User: The target is the chloroplastic 30S ribosomal protein 3 from Malpighiales: MEKPRIVLKLIWMHKAIGVALDQVIPGFGTIPLSPYYFWPKEDAWEQLKMLLESKPWISRKQMHILLNQATDVINLWQESKSFSMRASGVWFFGLG

The starting nanobody, numbered sequentially, is: EVQLVESGGGLVQAGGSLRLSCVASGIILRNSWIAWYRQPPGNERDWVATILGDNTSYADSVKGRFTVSRDNAKNTLYLQMNSLEPEDTATYYCWDRTRSIWGQGTLVTVSS

A model of the two together, with the target as the first chain:
């Protein structure tokens, strides 16, 4: 159980979605691995990919899981704009 | 089956322009998250530009020179490349980020 646990967190806004990564420290909480990257101001997905590739201790499997989660939430945010939905808040997606 | 097919590559002199096409089948590009990447000879693929809905984003190295556009009737994405430089020489790919599907690529060679 030496594999680091990394979670995606996000800030959901009307005109942007921010995504960032934290490392979970069991018993102690989380520490940030990245700043927030905001779509559409920048390609936040590409920023996450470059960050994950820069960390050699992160497995390719973890990287794919986290990037797929980012893909899903940014797609959902984009679709919600088509329906004029509004939400705000910060929450985390965990990895099992 | 989803397919992406790039075309429009070729040889062009520095300072010139070229328009690449990415024709999609099996998906509707209007709602698709597509990115352009390029692979210089002997190097890894580098991100160039992204489009999702009406939002676009560009790598710093191409900002102001490259433009992504979409023709929804033809289900085709375009990459307009202006003021080309020799370092733009690469095989250019379009990529459906959601489905992780790549096109076959189209070669662009920029000579001095």
């Amino acid at each position: 159980m030496e594999k680091p646990r990394i979670v995606l967190k996000l800030i959901w806004m009307h005109k942007a979605i921010g995504v960032a990564l934290d490392q979970v420290i069991p018993g102690f909480g989380t520490i940030p691995l990245s700043p927030y990257y905001f779509w559409p101001k920048e390609d936040a997905w590409e920023q996450l990919k470059m960050l994950l590739e820069s960390k050699p201790w992160i497995s390719r499997k973890q990287m794919h899981i986290l990037l797929n989660q980012a893909t899903d939430v940014i797609n959902l945010w984009q679709e919600s704009k088509s329906f004029s939905m509004r939400a705000s808040g910060v929450w985390f997606f965990g990895l099992g | 089956e989803v397919q992406l097919v790039e075309s429009g590559g070729g040889l062009v002199q520095a300072g010139g322009s070229l328009r690449l096409s990415c024709v999609a089948s099996g998906i509707i590009l209007r709602n698709s998250w597509i990115a352009w990447y390029r692979q210089p000879p002997g190097n890894e693929r580098d991100w160039v530009a992204t489009i999702l809905g009406d939002n676009t984003s560009y790598a710093d190295s191409v900002k102001g020179r490259f433009t992504v556009s979409r023709d929804n009737a033809k289900n085709t994405l375009y990459l307009q490349m202006n003021s080309l430089e020799p370092e733009d020489t690469a095989t250019y790919y379009c990529w459906d980020r959601t489905r992780s599907i790549w096109g076959q690529g189209t070669l662009v060679t920029v000579s001095s």

Expert: All structures and effects on binding here are computed, judged from a model's view of the interface rather than measured.

User: What does L52→N + W95→Y + R97→Y do to the nanobody? L52 lies against target W39 and Q78, W95 and R97 against W45, and R97 forms salt bridges with D43 and E46.

Expert: It is predicted to be strongly deleterious, with no reliable binding pose. Losing the positive charge beside two acids is a plausible cause, though three substitutions are confounded.

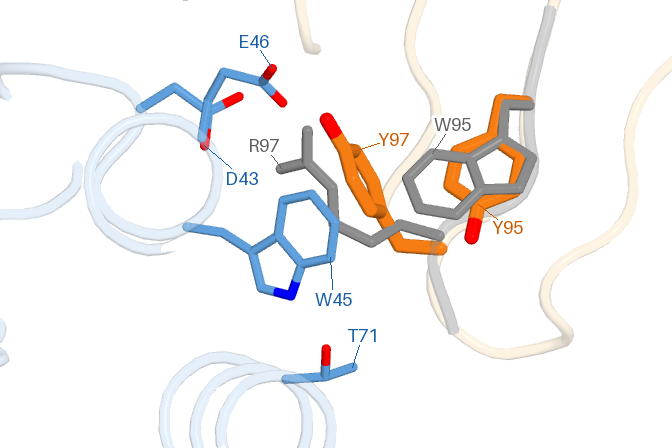
R97→Y and W95→Y overlaid on the parent pose near target D43, W45 and E46, with old side chains gray, new ones orange and target residues blue. Each close-up shows one of several predicted models, with close polar atoms joined by dashes; the text goes by what most predictions agree on, which may be fewer bonds.

User: How about L52→V + S57→V + T98→V? Besides L52's contacts, S57 hydrogen-bonds to the backbone of target D43, and T98 to N75.

Expert: The prediction is strongly deleterious, and the complex becomes uncertain. Valine shortens residue 52 and removes both hydroxyls, any of which may matter.

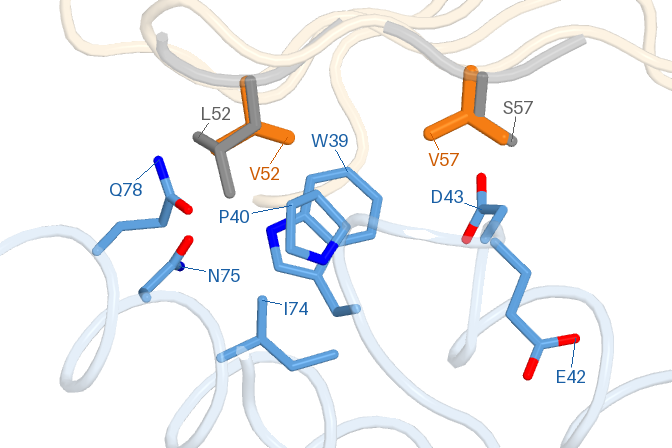
S57→V and L52→V near target W39, D43 and Q78.

User: And N55→S, in CDR2, where asparagine rests against target W39 and P40?

Expert: This is predicted to be deleterious. Serine keeps both neighbors, and binder S57 adds contact with target E42, so the contacts don't explain the decline.

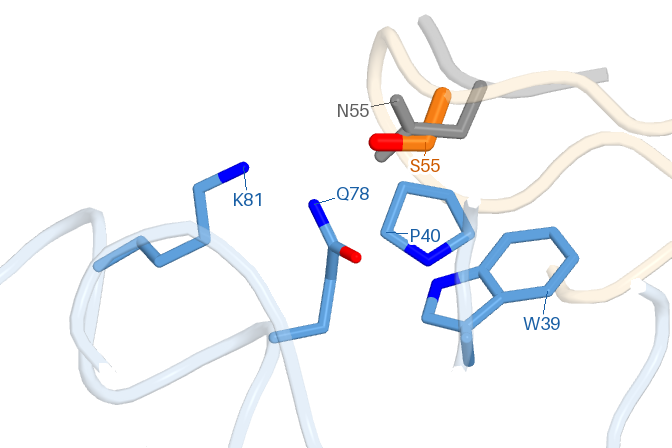
N55→S near target W39, P40 and Q78.

User: What about T50→N + L52→A + T56→I? T50 meets target W39 and hydrogen-bonds to D43, L52 covers W39 and Q78, and T56 grazes P40.

Expert: A strongly deleterious effect is predicted, leaving no dependable pose. Alanine probably uncovers W39, and asparagine may miss threonine's bond to D43.

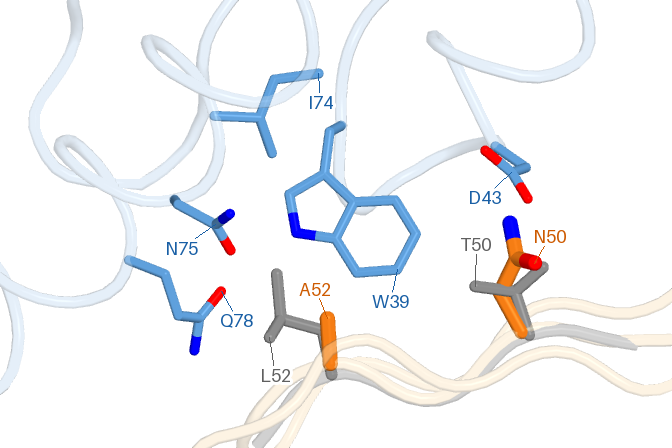
L52→A and T50→N overlaid on the parent pose near target W39, D43 and Q78.

User: Take T50→K + L52→I + S57→V, at the CDR2 residues facing target W39, D43 and Q78.

Expert: This variant is predicted to be strongly deleterious and cannot be placed reliably. Lysine complements D43 in charge but may be too long here, and both hydroxyls that bond to D43 are gone.

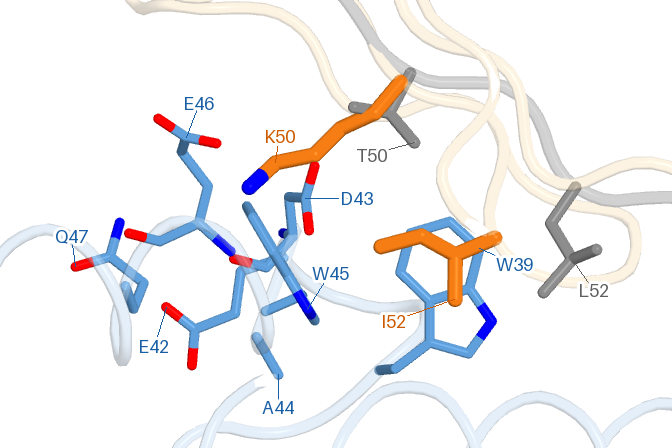
L52→I and T50→K overlaid on the parent pose near target W39, D43 and E46.

User: N31, in CDR1, has no consistent target contact. What does N31→K do?

Expert: It is predicted to be neutral. Lysine finds no partner either, probably staying in solvent, and is not kept.

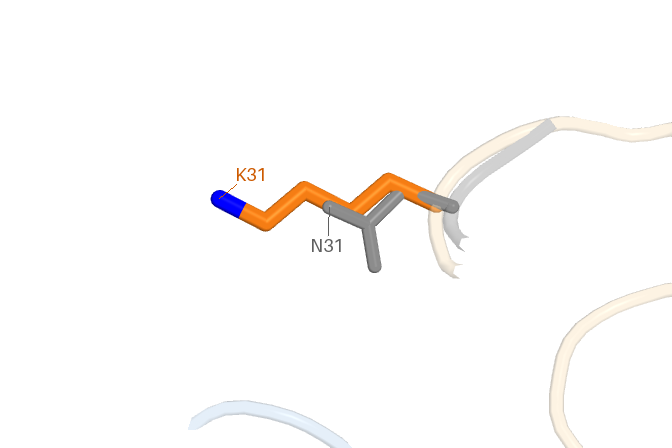
N31→K, with no target residue close enough to show.

User: How does W33→F + R97→F + T98→K fare? W33 touches target W45, T71, I74 and N75, R97 pairs with D43 and E46, and T98 bonds to N75.

Expert: The combination is predicted to be strongly deleterious, with no trustworthy pose. Phenylalanine cannot form arginine's salt bridges, a likely but unisolated cause.

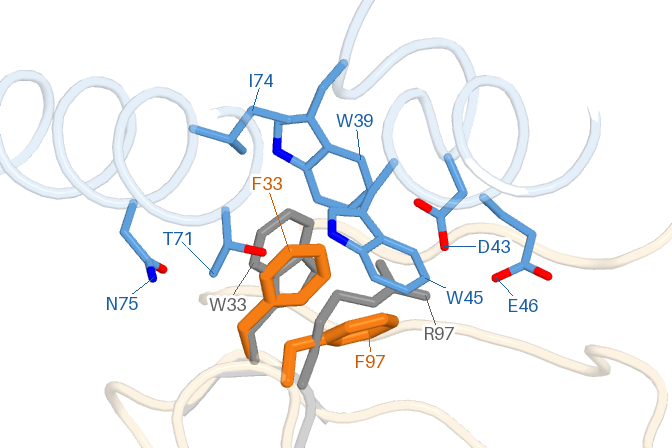
W33→F and R97→F overlaid on the parent pose near target D43, W45, E46 and I74.

User: What about S57→G, where serine bonds to the backbone of target D43?

Expert: The predicted effect is deleterious. Glycine makes no lasting target contact, suggesting that the hydroxyl helps hold this target loop.

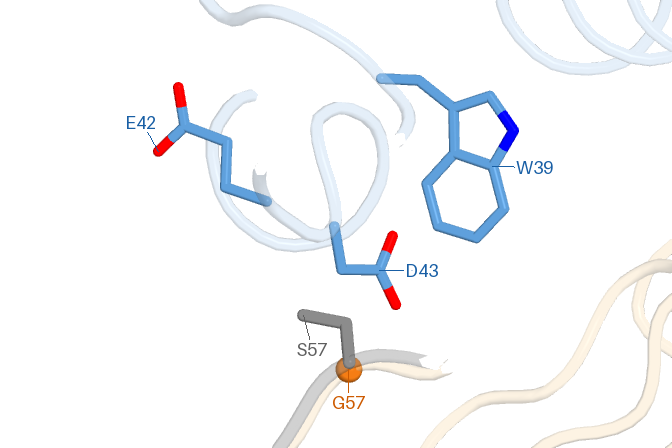
S57→G near target W39, E42 and D43.

User: And W33→F alone, at the CDR1 site against target W45, T71, I74 and N75?

Expert: This is predicted to be beneficial and becomes the parent sequence. Phenylalanine keeps W45 and I74, while binder L52 now also reaches I74. The smaller ring may let these hydrophobic surfaces settle together.

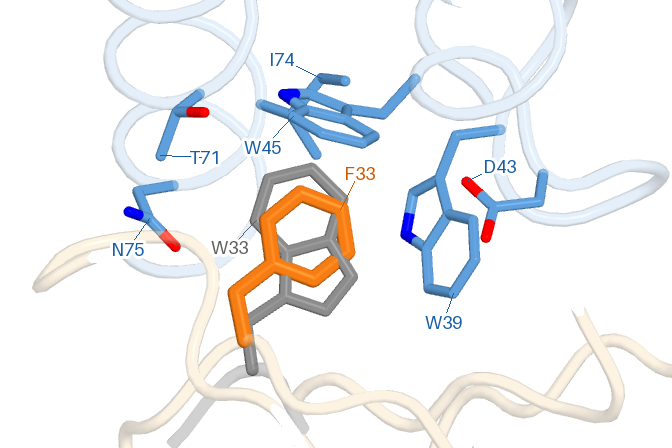
W33→F near target W45, T71, I74 and N75.

User: What of N55→T + R97→L + T98→I? N55 touches target W39 and P40 and now bonds to Q78, R97 pairs with D43 and E46, and T98 bonds to N75.

Expert: Together they are predicted to be strongly deleterious, and the pose is unresolved. Greasy side chains replace polar ones at 97 and 98, probably leaving their partners unsatisfied.

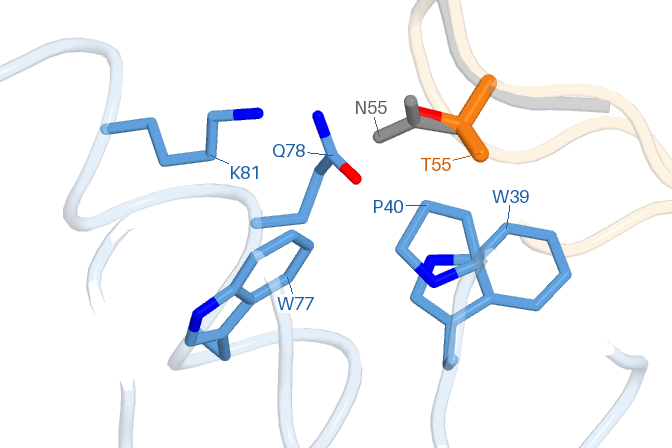
N55→T overlaid on the parent pose near target W39, P40 and Q78.

User: G53 only brushes target Q78. What does G53→Y do?

Expert: The prediction is neutral, so glycine stays. Tyrosine lies along target Q78, E79 and S82, and binder F33 gains W39. Covering this polar helix surface apparently adds little.

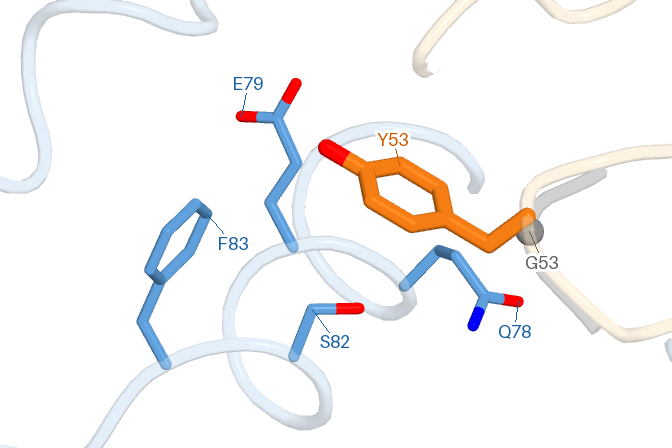
G53→Y near target Q78, E79 and S82.

User: How about D54→Q + W95→Y + T98→H? D54 skims target Q78, W95 leans on W45, and T98 bonds to N75.

Expert: These are predicted to be neutral and are not carried forward. Q54 still skims Q78, Y95 hardly reaches W45, H98 contacts T71 and N75, and F33 gains W39. Gains and losses may cancel.

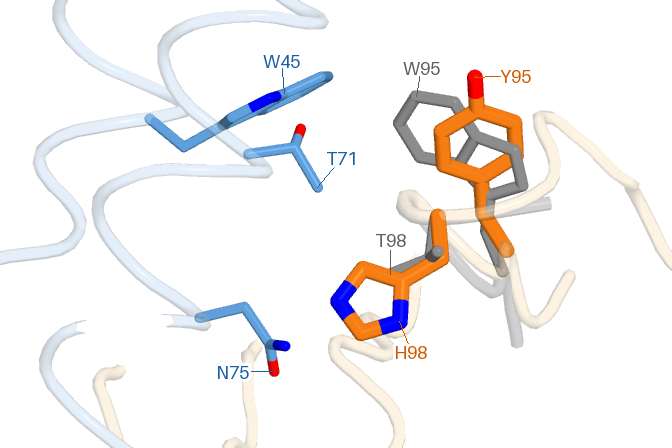
T98→H and W95→Y near target W45, T71 and N75.

User: What about S100→W, where this CDR3 serine has no regular target contact?

Expert: It is predicted to be beneficial and joins the parent sequence. Tryptophan lies against target H64 and L67 and hydrogen-bonds to N68, while F33 gains W39. Extending the interface along this helix seems to outweigh losing T98's bond to N75.

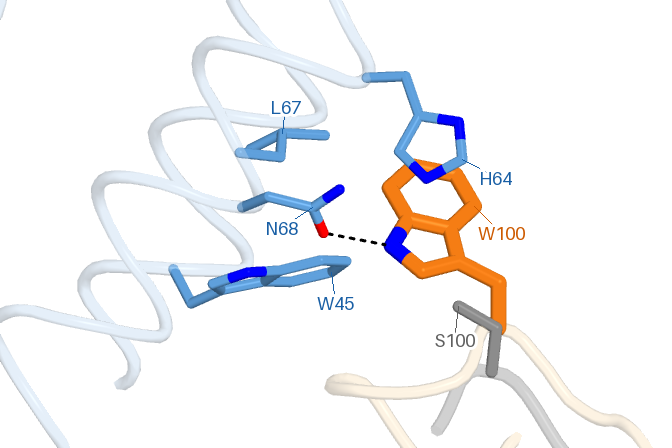
S100→W near target W45, H64, L67 and N68.

User: And I34→L + N55→S + T98→N? I34 has no stable target contact, N55 meets W39, P40 and Q78, and T98 now only grazes T71 and N75.

Expert: The set is predicted to be beneficial, making it the parent sequence. L34 stays off the target, S55 keeps asparagine's contacts, and N98 bonds to N75. Binder L52 adds contact with N75, and the backbones of N31 and L52 bond to N75 and Q78, respectively. This network may explain the gain, but no single substitution earns the credit, and N55→S alone was predicted to be deleterious in the starting design.

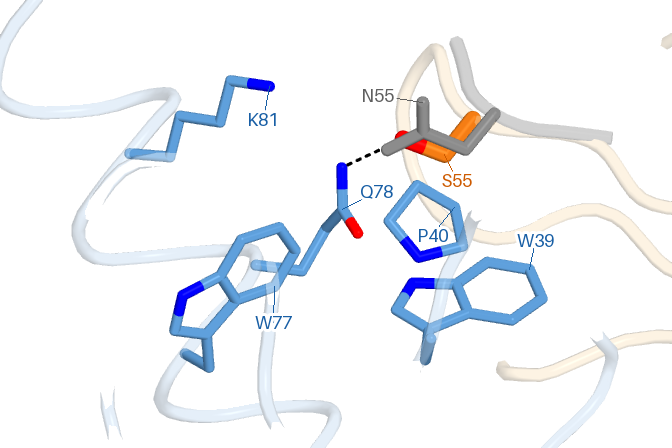
N55→S near target W39, P40 and Q78.

User: What does reverting with F33→W do, now that F33 touches target W39, W45, T71 and I74?

Expert: The reversion is predicted to be deleterious. Tryptophan reaches the same residues, but binder S57 sits less closely against D43. The larger ring may nudge its neighbors out of place.

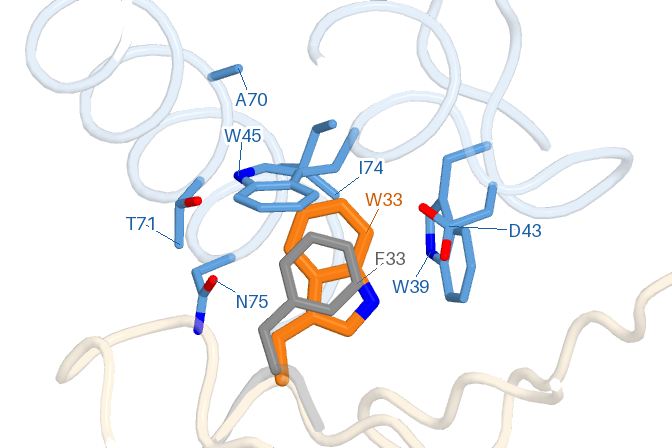
F33→W near target W39, W45, T71 and I74.

User: How about S57→F, replacing the serine bonded to target D43's backbone?

Expert: A deleterious effect is predicted. Phenylalanine touches target W39, P40, E42 and D43, but serine's bond disappears, as do binder W47's bond to D43, N31's to N75, and T50's contact with W39. As with glycine, the missing hydroxyl probably matters, and bulk does not compensate.

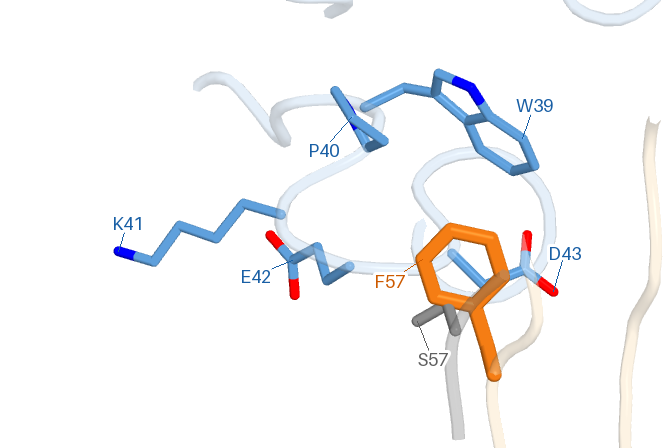
S57→F near target W39, P40, E42 and D43.

User: And S55→D, where serine sits against target W39 and P40 and bonds to Q78?

Expert: This is predicted to be strongly deleterious, with no credible pose. Uncharged asparagine and serine both fit here, so burying a negative charge against W39 and P40 is the likely problem.

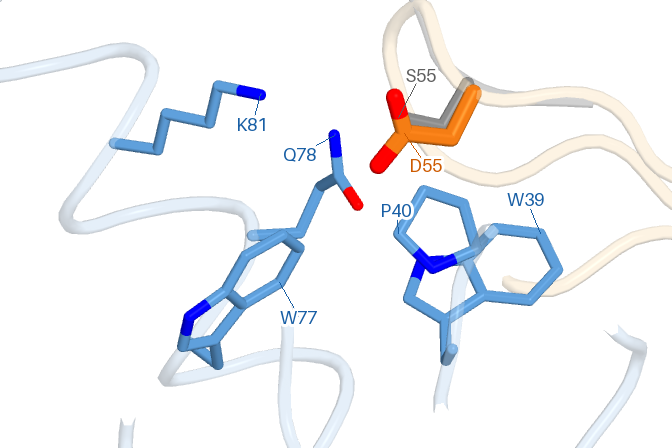
S55→D overlaid on the parent pose near target W39, P40 and Q78.

User: What about R97→M? Arginine lies against target W45 and forms salt bridges with D43 and E46.

Expert: The substitution is predicted to be strongly deleterious, leaving the docking uncertain. Methionine is long and flexible but uncharged, suggesting that arginine's charged tip is vital. That fits every other variant replacing R97.

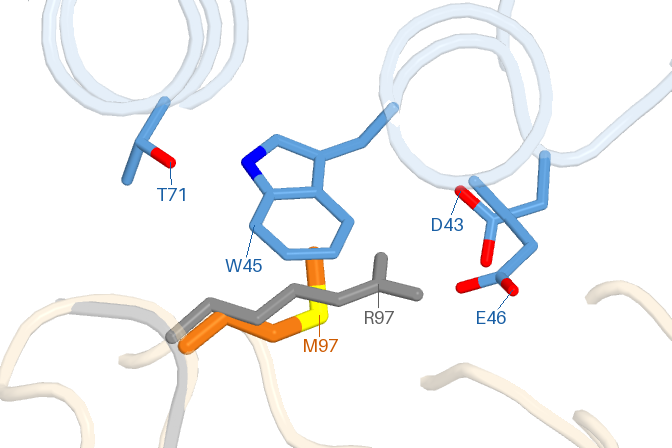
R97→M overlaid on the parent pose near target D43, W45 and E46.

User: Which design is best overall, and what does this target want?

Expert: The best carries W33→F + I34→L + N55→S + T98→N + S100→W, has a confidently modelled interface, and is predicted to be far better than the start: EVQLVESGGGLVQAGGSLRLSCVASGIILRNSFLAWYRQPPGNERDWVATILGDSTSYADSVKGRFTVSRDNAKNTLYLQMNSLEPEDTATYYCWDRNRWIWGQGTLVTVSS

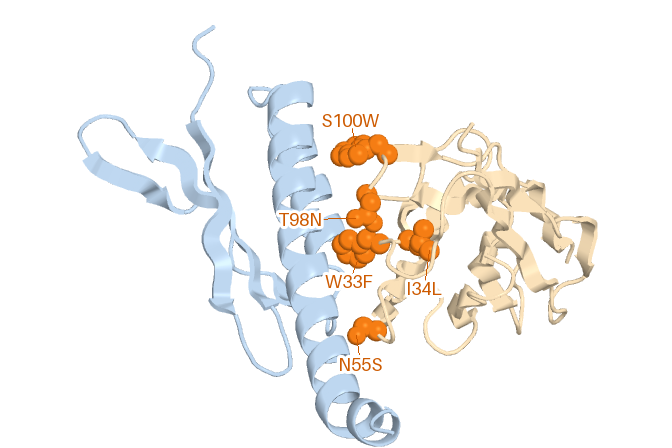
The final complex, with the target pale blue, the binder pale orange and side chains differing from the start as orange spheres.

The predictions favor meeting target D43 and E46 with arginine at binder position 97, supported by hydrogen bonds from T50, S57 and framework residues Y37 and W47. Around target W39, W45 and I74, they prefer phenylalanine to tryptophan at 33, beside L52, which is only ever varied in combinations. Tryptophan at 100 extends the interface to target H64, L67 and N68, while the uncharged polar S55 and N98 bond to Q78 and N75.

They disfavor losing the charge at 97, placing an acid at 55, and swapping serine 57 for glycine or a bulky ring. Lysine at 31 and tyrosine at 53 bring no predicted gain.